Substitutions in a nanobody against rubredoxin

A cysteine of the kind rubredoxins use to hold iron lay within the target site, a patch of loops bordered by a short helical stretch. The binder was a 115-residue nanobody (VHH). All structures and binding outcomes described here came from computational prediction, and none was measured.

Target sequence: MEKYRCSICQYIYDPDKGDTRGDIPAGTAFEDLPIDWTCPSCGAAKSKFKISRVKEIRNPYASK

Starting nanobody: QVQLQESGGGLVQAGGSLRLSCAVSGISVSINVMYWYRQAPGKQRELVAIINEYGLIYYADSAKGRFTISRDNTKNTVYLQMDNLKPEDTAVYYCNADRRGVEYWGQGTQVTVSS

In silico complex, binder last:
């Protein structure tokens, strides 16, 4: 399941963790969140989230 | 239909205060995520503050400690109290509402802060 990032405050919605404040159980895909779900960090609307795809994982040992 | 109308802008000297209002019709401020944005000439629009339907409030770093967002559900109006204004706060300020992915924008109100 894809992670999504709030474009306002940079909060990451992680489907594996869900959102306890919004009563969203772990295992809930972002697409399955209620349409009126809001960012638990800043309160922004769901429409302010963008897919957070890690296309390139920096190797910490190589970049250090 | 849905209308957001900003007011309260104007010219003010640095250190001064202004109170912006966003009068809303056609939708309720109590069930929408309400935003204030601003855009200075030659710059991208930036967030200033959020108040959501649950009362959660957020400020951009540039606004913290100086600006206060609030809402009055009986007047269906959102406010931005701006204190200790600086020339860097000069911009057009926009009210924005979002419910369930449907966004509405006001036309903006000019705030000009002179040194």
């Amino acid at each position: 399941m894809e992670k999504y990032r709030c474009s306002i405050c940079q909060y990451i919605y992680d489907p594996d963790k869900g959102d306890t404040r919004g009563d969203i159980p772990a295992g809930t895909a972002f697409e399955d969140l209620p349409i009126d779900w809001t960012c638990p960090s800043c309160g922004a609307a769901k429409s302010k989230f963008k897919i957070s795809r890690v296309k390139e994982i920096r190797n910490p040992y190589a970049s250090k | 239909q849905v209308q957001l109308q900003e007011s309260g802008g104007g010219l003010v000297q640095a250190g001064g205060s202004l109170r912006l209002s966003c009068a809303v019709s056609g939708i309720s401020v109590s069930i929408n995520v309400m935003y204030w944005y601003r855009q200075a000439p030659g710059k991208q629009r930036e967030l200033v503050a959020i108040i959501n339907e649950y009362g959660l409030i957020y400020y951009a770093d540039s606004a913290k400690g100086r600006f206060t967002i609030s809402r009055d559900n009986t007047k269906n109006t959102v406010y931005l109290q701006m204190d200790n204004l600086k020339p860097e706060d000069t911009a057009v300020y926009y009210c924005n509402a979002d419910r369930r992915g449907v966004e509405y924008w006001g036309q903006g109100t000019q705030v000009t802060v002179s040194s």

Numbering is sequential along each chain and follows no antibody scheme. Each variant was made from the reference, meaning the best nanobody up to that point.

1. Ile50Tyr replaced a CDR2 residue that rested against target Ile8, Cys42 and Ala44. Against the target, this form was predicted to perform far worse than the reference. No reliable binding pose emerged, probably because the aromatic ring was too large for the space isoleucine had filled.

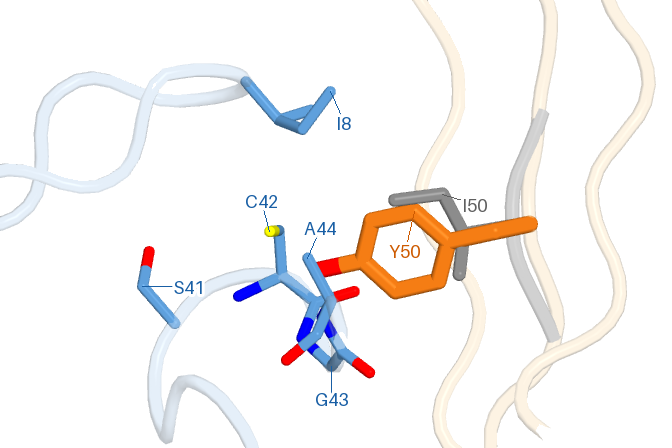
Ile50Tyr overlaid on the reference pose, with the old side chain gray, the new one orange, and target residues including Ile8, Cys42 and Ala44 blue. Dashes in these pictures mark polar contacts in a single prediction; the description keeps to bonds found in a majority of the models.

2. Asp98Leu changed a CDR3 residue that touched target Ala45 and hydrogen-bonded to Ser47. The prediction marked it as strongly affinity-reducing. The complex could not be placed with confidence, and leucine's inability to accept the serine's hydrogen bond was a plausible cause.

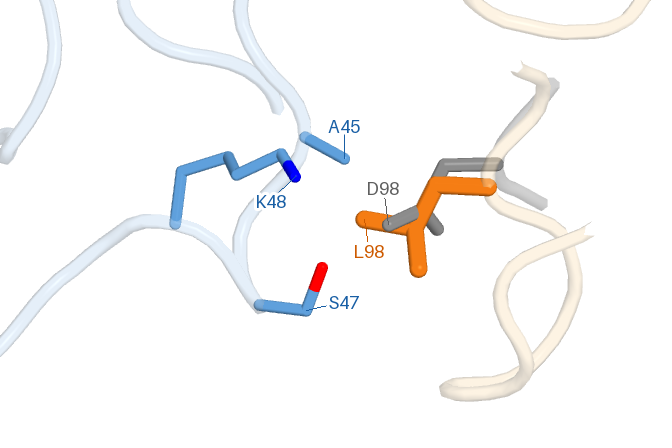
Asp98Leu overlaid on the reference pose, beside target Ala45, Ser47 and Lys48.

3. Leu56Met and Asn96Ser were made together. In CDR2, Leu56 lay against target Cys42 and Gly43, while Asn96 in CDR3 only grazed target Lys48. The computed verdict was beneficial, and both were carried forward. Met56 kept leucine's contacts and also reached target Pro40, whereas Ser96 had no consistent partner. The longer, flexible methionine may have followed the cysteine loop more closely, although neither substitution was tested alone.

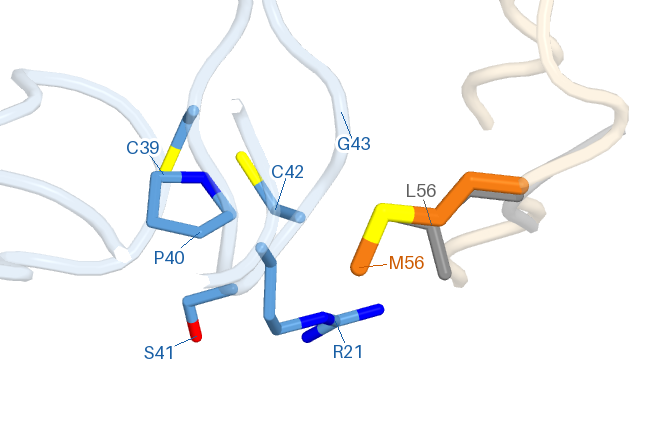
Leu56Met with target Arg21 and the loop from Cys39 to Gly43.

4. Asp98Glu lengthened the CDR3 acid that met target Ala45 and Ser47. The predicted outcome for target engagement was an improvement, and this variant became the reference. Glu98 retained both contacts and added a salt bridge to target Lys48. That extra reach apparently outweighed the loss of hydrogen bonds from binder Tyr37 to target Lys48 and from binder Asn52 to target Thr38.

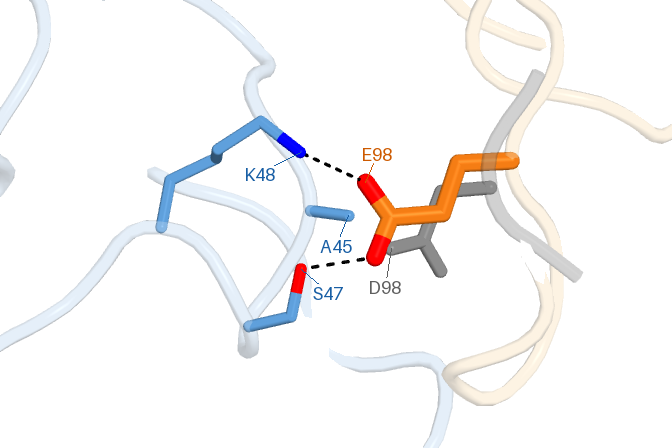
Asp98Glu with target Ala45, Ser47 and Lys48.

5. Tyr54Glu put an acid at a CDR2 position that only brushed target Thr38. The modelled variant performed far worse than the reference and gave no dependable pose. So faint a contact hardly explained this, but added negative charge may have been unwelcome near binder Glu53 and target Asp36.

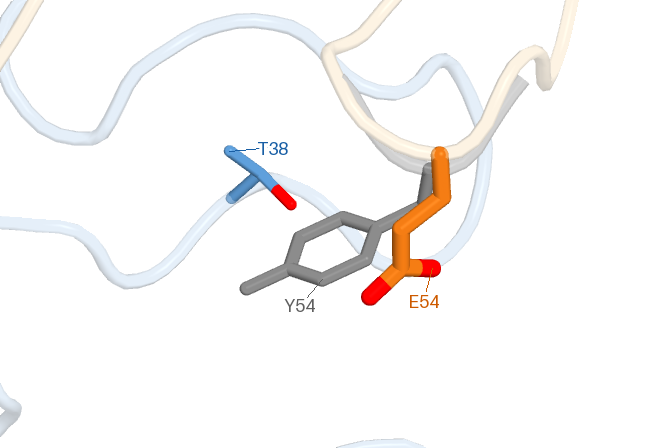
Tyr54Glu overlaid on the reference pose, near target Thr38.

6. Glu103Ile replaced the CDR3 residue that had formed a salt bridge with target Lys48 from the start. It was annotated as sharply reducing predicted affinity. The binding orientation became uncertain, suggesting that the lysine needed this charged partner even with binder Glu98 present.

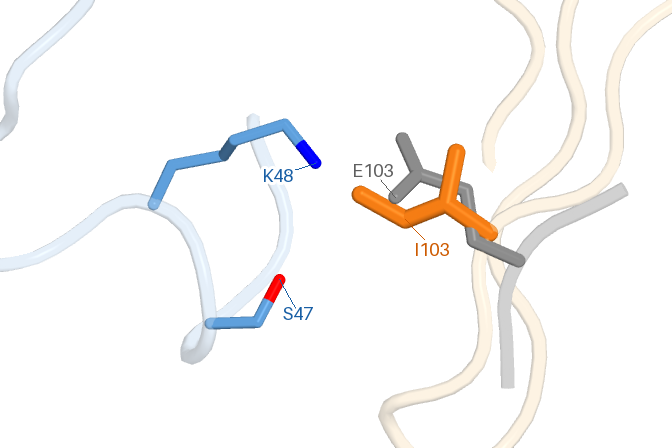
Glu103Ile overlaid on the reference pose, beside target Ser47 and Lys48.

7. Val33Gln altered a small CDR1 residue seated against target Ala45. The computed verdict was highly detrimental. Gln33 touched target Thr38 as well as Ala45, but the nanobody shifted and its Ile50 lost contact with target Cys42. The longer, polar side chain probably disturbed a close fit.

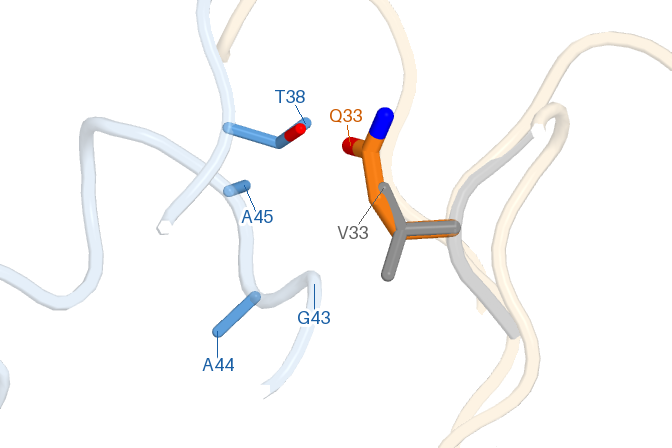
Val33Gln with target Thr38, Gly43, Ala44 and Ala45.

8. Tyr58Leu and Arg100Val were combined. Tyr58 in CDR2 covered target Ile8, Cys9 and Cys42, and Arg100 in CDR3 leaned on target Ile35. The predicted outcome was a large loss of engagement, with no convincing pose. Both replacements were shorter and may have fallen short of their partners, but this variant could not separate their effects.

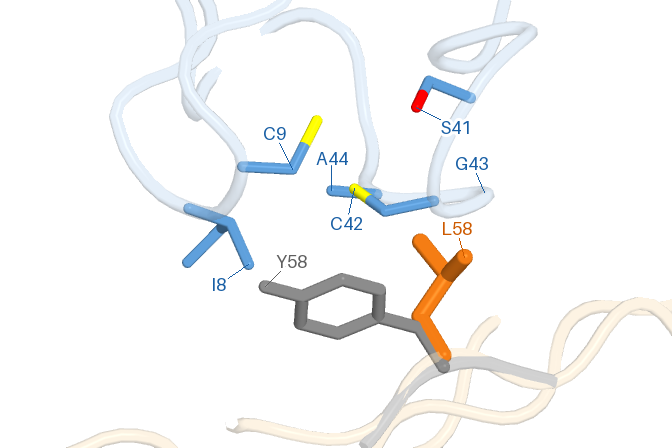
Tyr58Leu overlaid on the reference pose, with target residues including Ile8, Cys9 and Cys42.

9. Tyr35Trp was paired with Tyr54Arg. Tyr35 in CDR1 contacted target Ala44 and Lys48 and hydrogen-bonded to the Ala45 backbone, while binder Tyr54 skimmed target Thr38. This form was predicted to perform far worse than the reference, and its pose was unresolved. Tryptophan's extra bulk and missing hydroxyl offered one explanation, though the arginine could also have contributed.

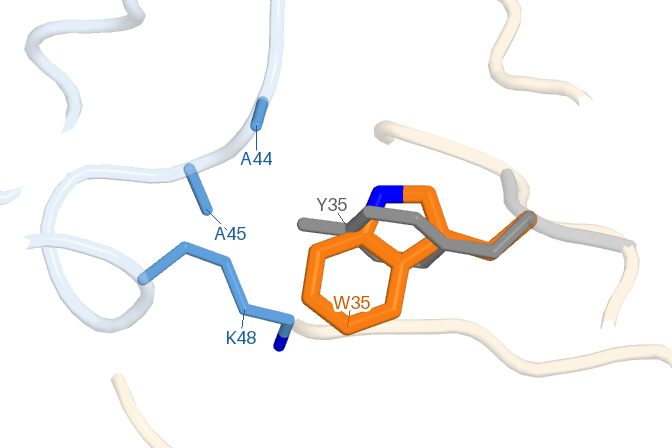
Tyr35Trp overlaid on the reference pose, beside target Ala44, Ala45 and Lys48.

10. Asn52Gln extended a CDR2 amide that sat against target Gly43 and hydrogen-bonded to its backbone. The prediction classed it as strongly affinity-reducing. Gln52 still touched the glycine but lost the bond, and binder Met56 lost its own contact with that residue. The backbone likely required an amide at asparagine's shorter reach.

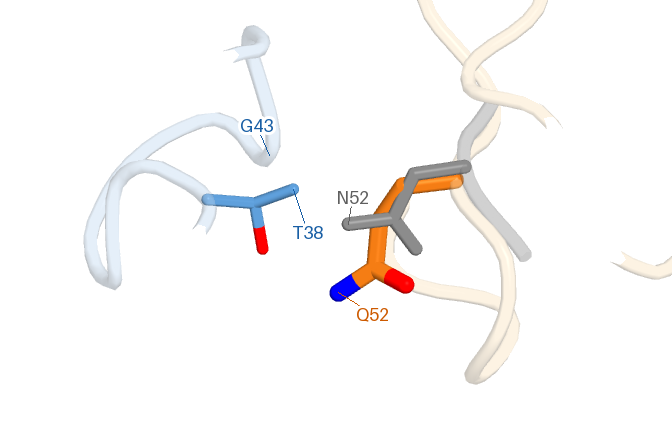
Asn52Gln with target Thr38 and Gly43.

11. Tyr54Gln placed a neutral amide where the CDR2 tyrosine had made slight contact with target Thr38. The computed verdict was beneficial, and the substitution joined the reference. Gln54 touched the threonine just as lightly, so its contacts did not explain the gain. The contrast with similarly sized glutamate pointed to charge as the problem in variant 5.

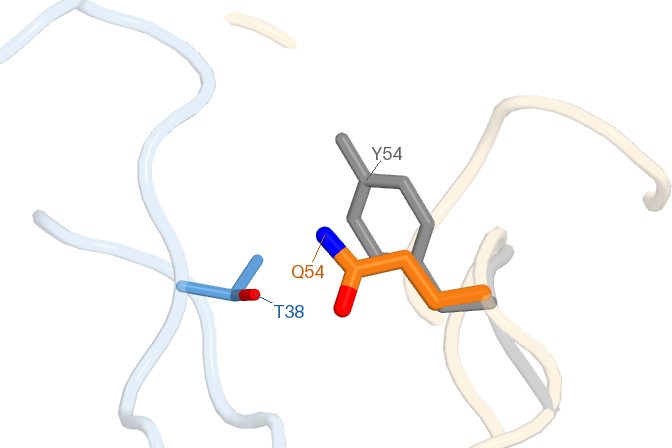
Tyr54Gln with target Thr38.

12. Asn52Tyr replaced the asparagine that, in the current reference, hydrogen-bonded to target Thr38 again as well as to the Gly43 backbone. The modelled outcome for engagement was a large loss. No trustworthy pose was found, presumably because a bulky ring could not reproduce those close polar contacts.

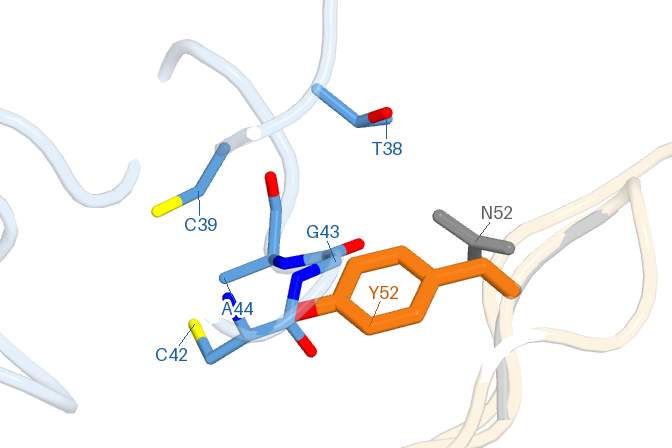
Asn52Tyr overlaid on the reference pose, with target residues including Thr38 and Gly43.

13. Glu53Tyr changed a CDR2 residue in marginal contact with target Asp36 and Thr38. This form was predicted to perform on a par with the reference and was not kept. Tyr53 lay against both residues and hydrogen-bonded to the Asp36 backbone, while binder Gln54 gained a hydrogen bond to target Thr38. These peripheral contacts may only have repaid the cost of displacing water.

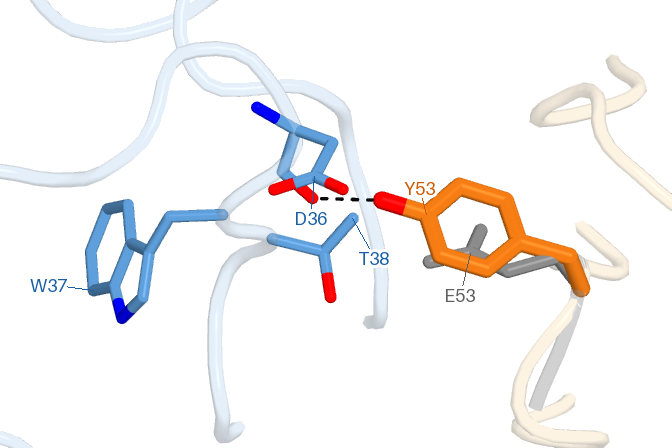
Glu53Tyr with target Asp36, Trp37 and Thr38.

14. Tyr58Leu, this time alone, removed the ring spanning target Ile8, Cys9 and Cys42. Its computed annotation was strongly affinity-reducing. Leu58 reached only Cys42, the pose moved, and binder Ile50 lost contact with that cysteine. Tyrosine's broad face seemed necessary to bridge the two target loops, and its removal could have been enough to explain variant 8.

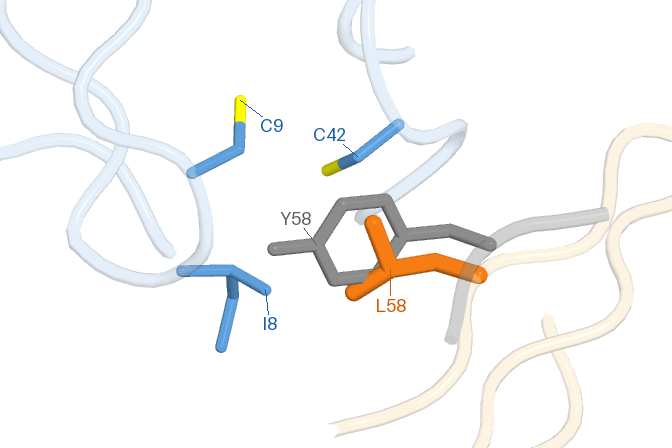
Tyr58Leu with target Ile8, Cys9 and Cys42.

15. Glu53Leu came with Arg100Lys. Binder Glu53 had grazed target Asp36 and Thr38, and binder Arg100 had rested on target Ile35. The predicted verdict was detrimental, though less so than the other losses. Leu53 brushed only Thr38, Lys100 still met Ile35, and binder Gln54 gained a hydrogen bond to target Thr38. These contacts neither explained the decline nor singled out either substitution.

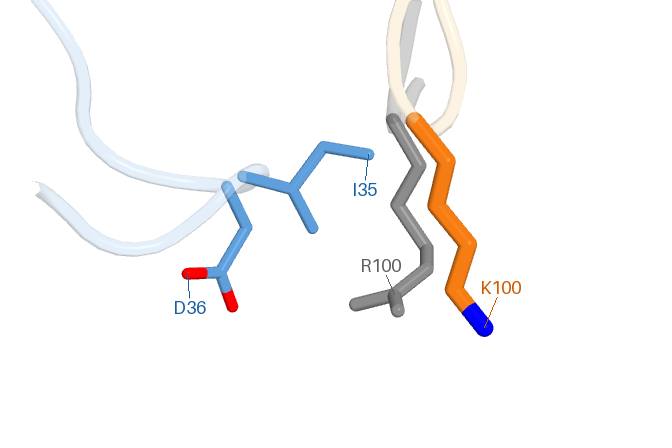
Arg100Lys with target Ile35 and Asp36.

16. Asn52Phe and Tyr58Leu changed both the CDR2 amide bonded to target Thr38 and Gly43 and the ring over target Ile8, Cys9 and Cys42. The computed outcome was a large loss of engagement, without a credible pose. This agreed with the earlier single substitutions at both positions, although phenylalanine's own share remained unknown.

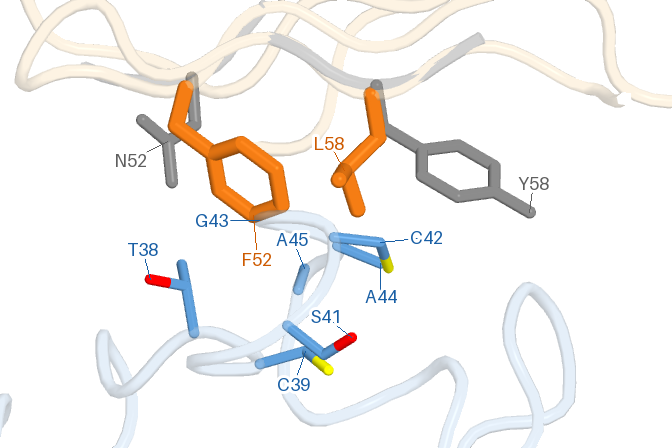
Asn52Phe and Tyr58Leu overlaid on the reference pose, with target residues including Thr38, Cys42 and Gly43.

17. Glu103Lys reversed the charge of a CDR3 residue paired with target Lys48. Against the target, this form was predicted to perform far worse than the reference, and no clear pose emerged. Repulsion between the lysines may have contributed, but isoleucine had also fared badly here, making the missing salt bridge the likelier common cause.

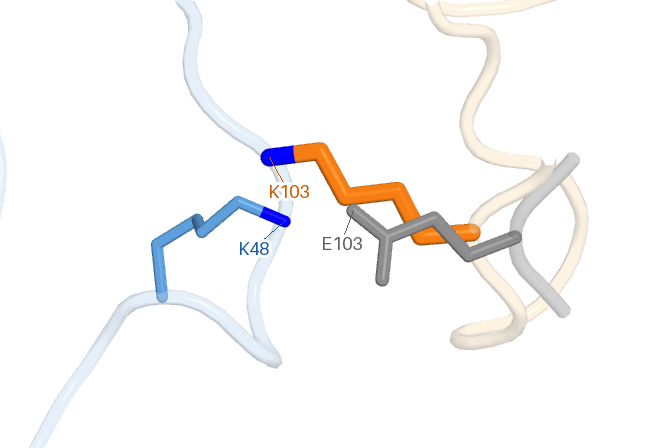
Glu103Lys overlaid on the reference pose, beside target Lys48.

The best design overall was variant 11, which carried Tyr54Gln, Leu56Met, Asn96Ser and Asp98Glu. It was predicted to engage the target far better than the starting nanobody, and its interface was modelled with confidence.

Final nanobody: QVQLQESGGGLVQAGGSLRLSCAVSGISVSINVMYWYRQAPGKQRELVAIINEQGMIYYADSAKGRFTISRDNTKNTVYLQMDNLKPEDTAVYYCSAERRGVEYWGQGTQVTVSS

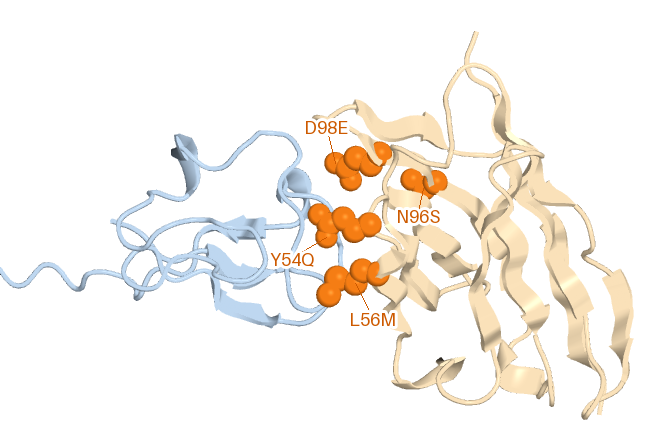
The final complex, with the target pale blue, the binder pale orange, and side chains that differ from the start as orange spheres.

Over the target's cysteine loops, the predictions favored closely fitted hydrophobic side chains on the binder: compact Ile50 and aromatic Tyr58 against target Ile8 and Cys42. Flexible binder Met56 lay along target Pro40 to Gly43, though its benefit was seen only together with Ser96. Along the adjoining target backbone, they favored a small binder Val33 and the short amide of Asn52. Binder Tyr35 also hydrogen-bonded there but was never varied alone.

Around target Ser47 and Lys48, the predictions favored acids at binder positions 98 and 103, with glutamate preferred to aspartate at 98. At the rim, neutral glutamine suited binder position 54, while extra contacts from position 53 brought no gain. The binder changes they argued against were larger side chains at 33, 50 or 52, loss of the ring at 58, negative charge at 54, and removal of either acid facing the target's lysine.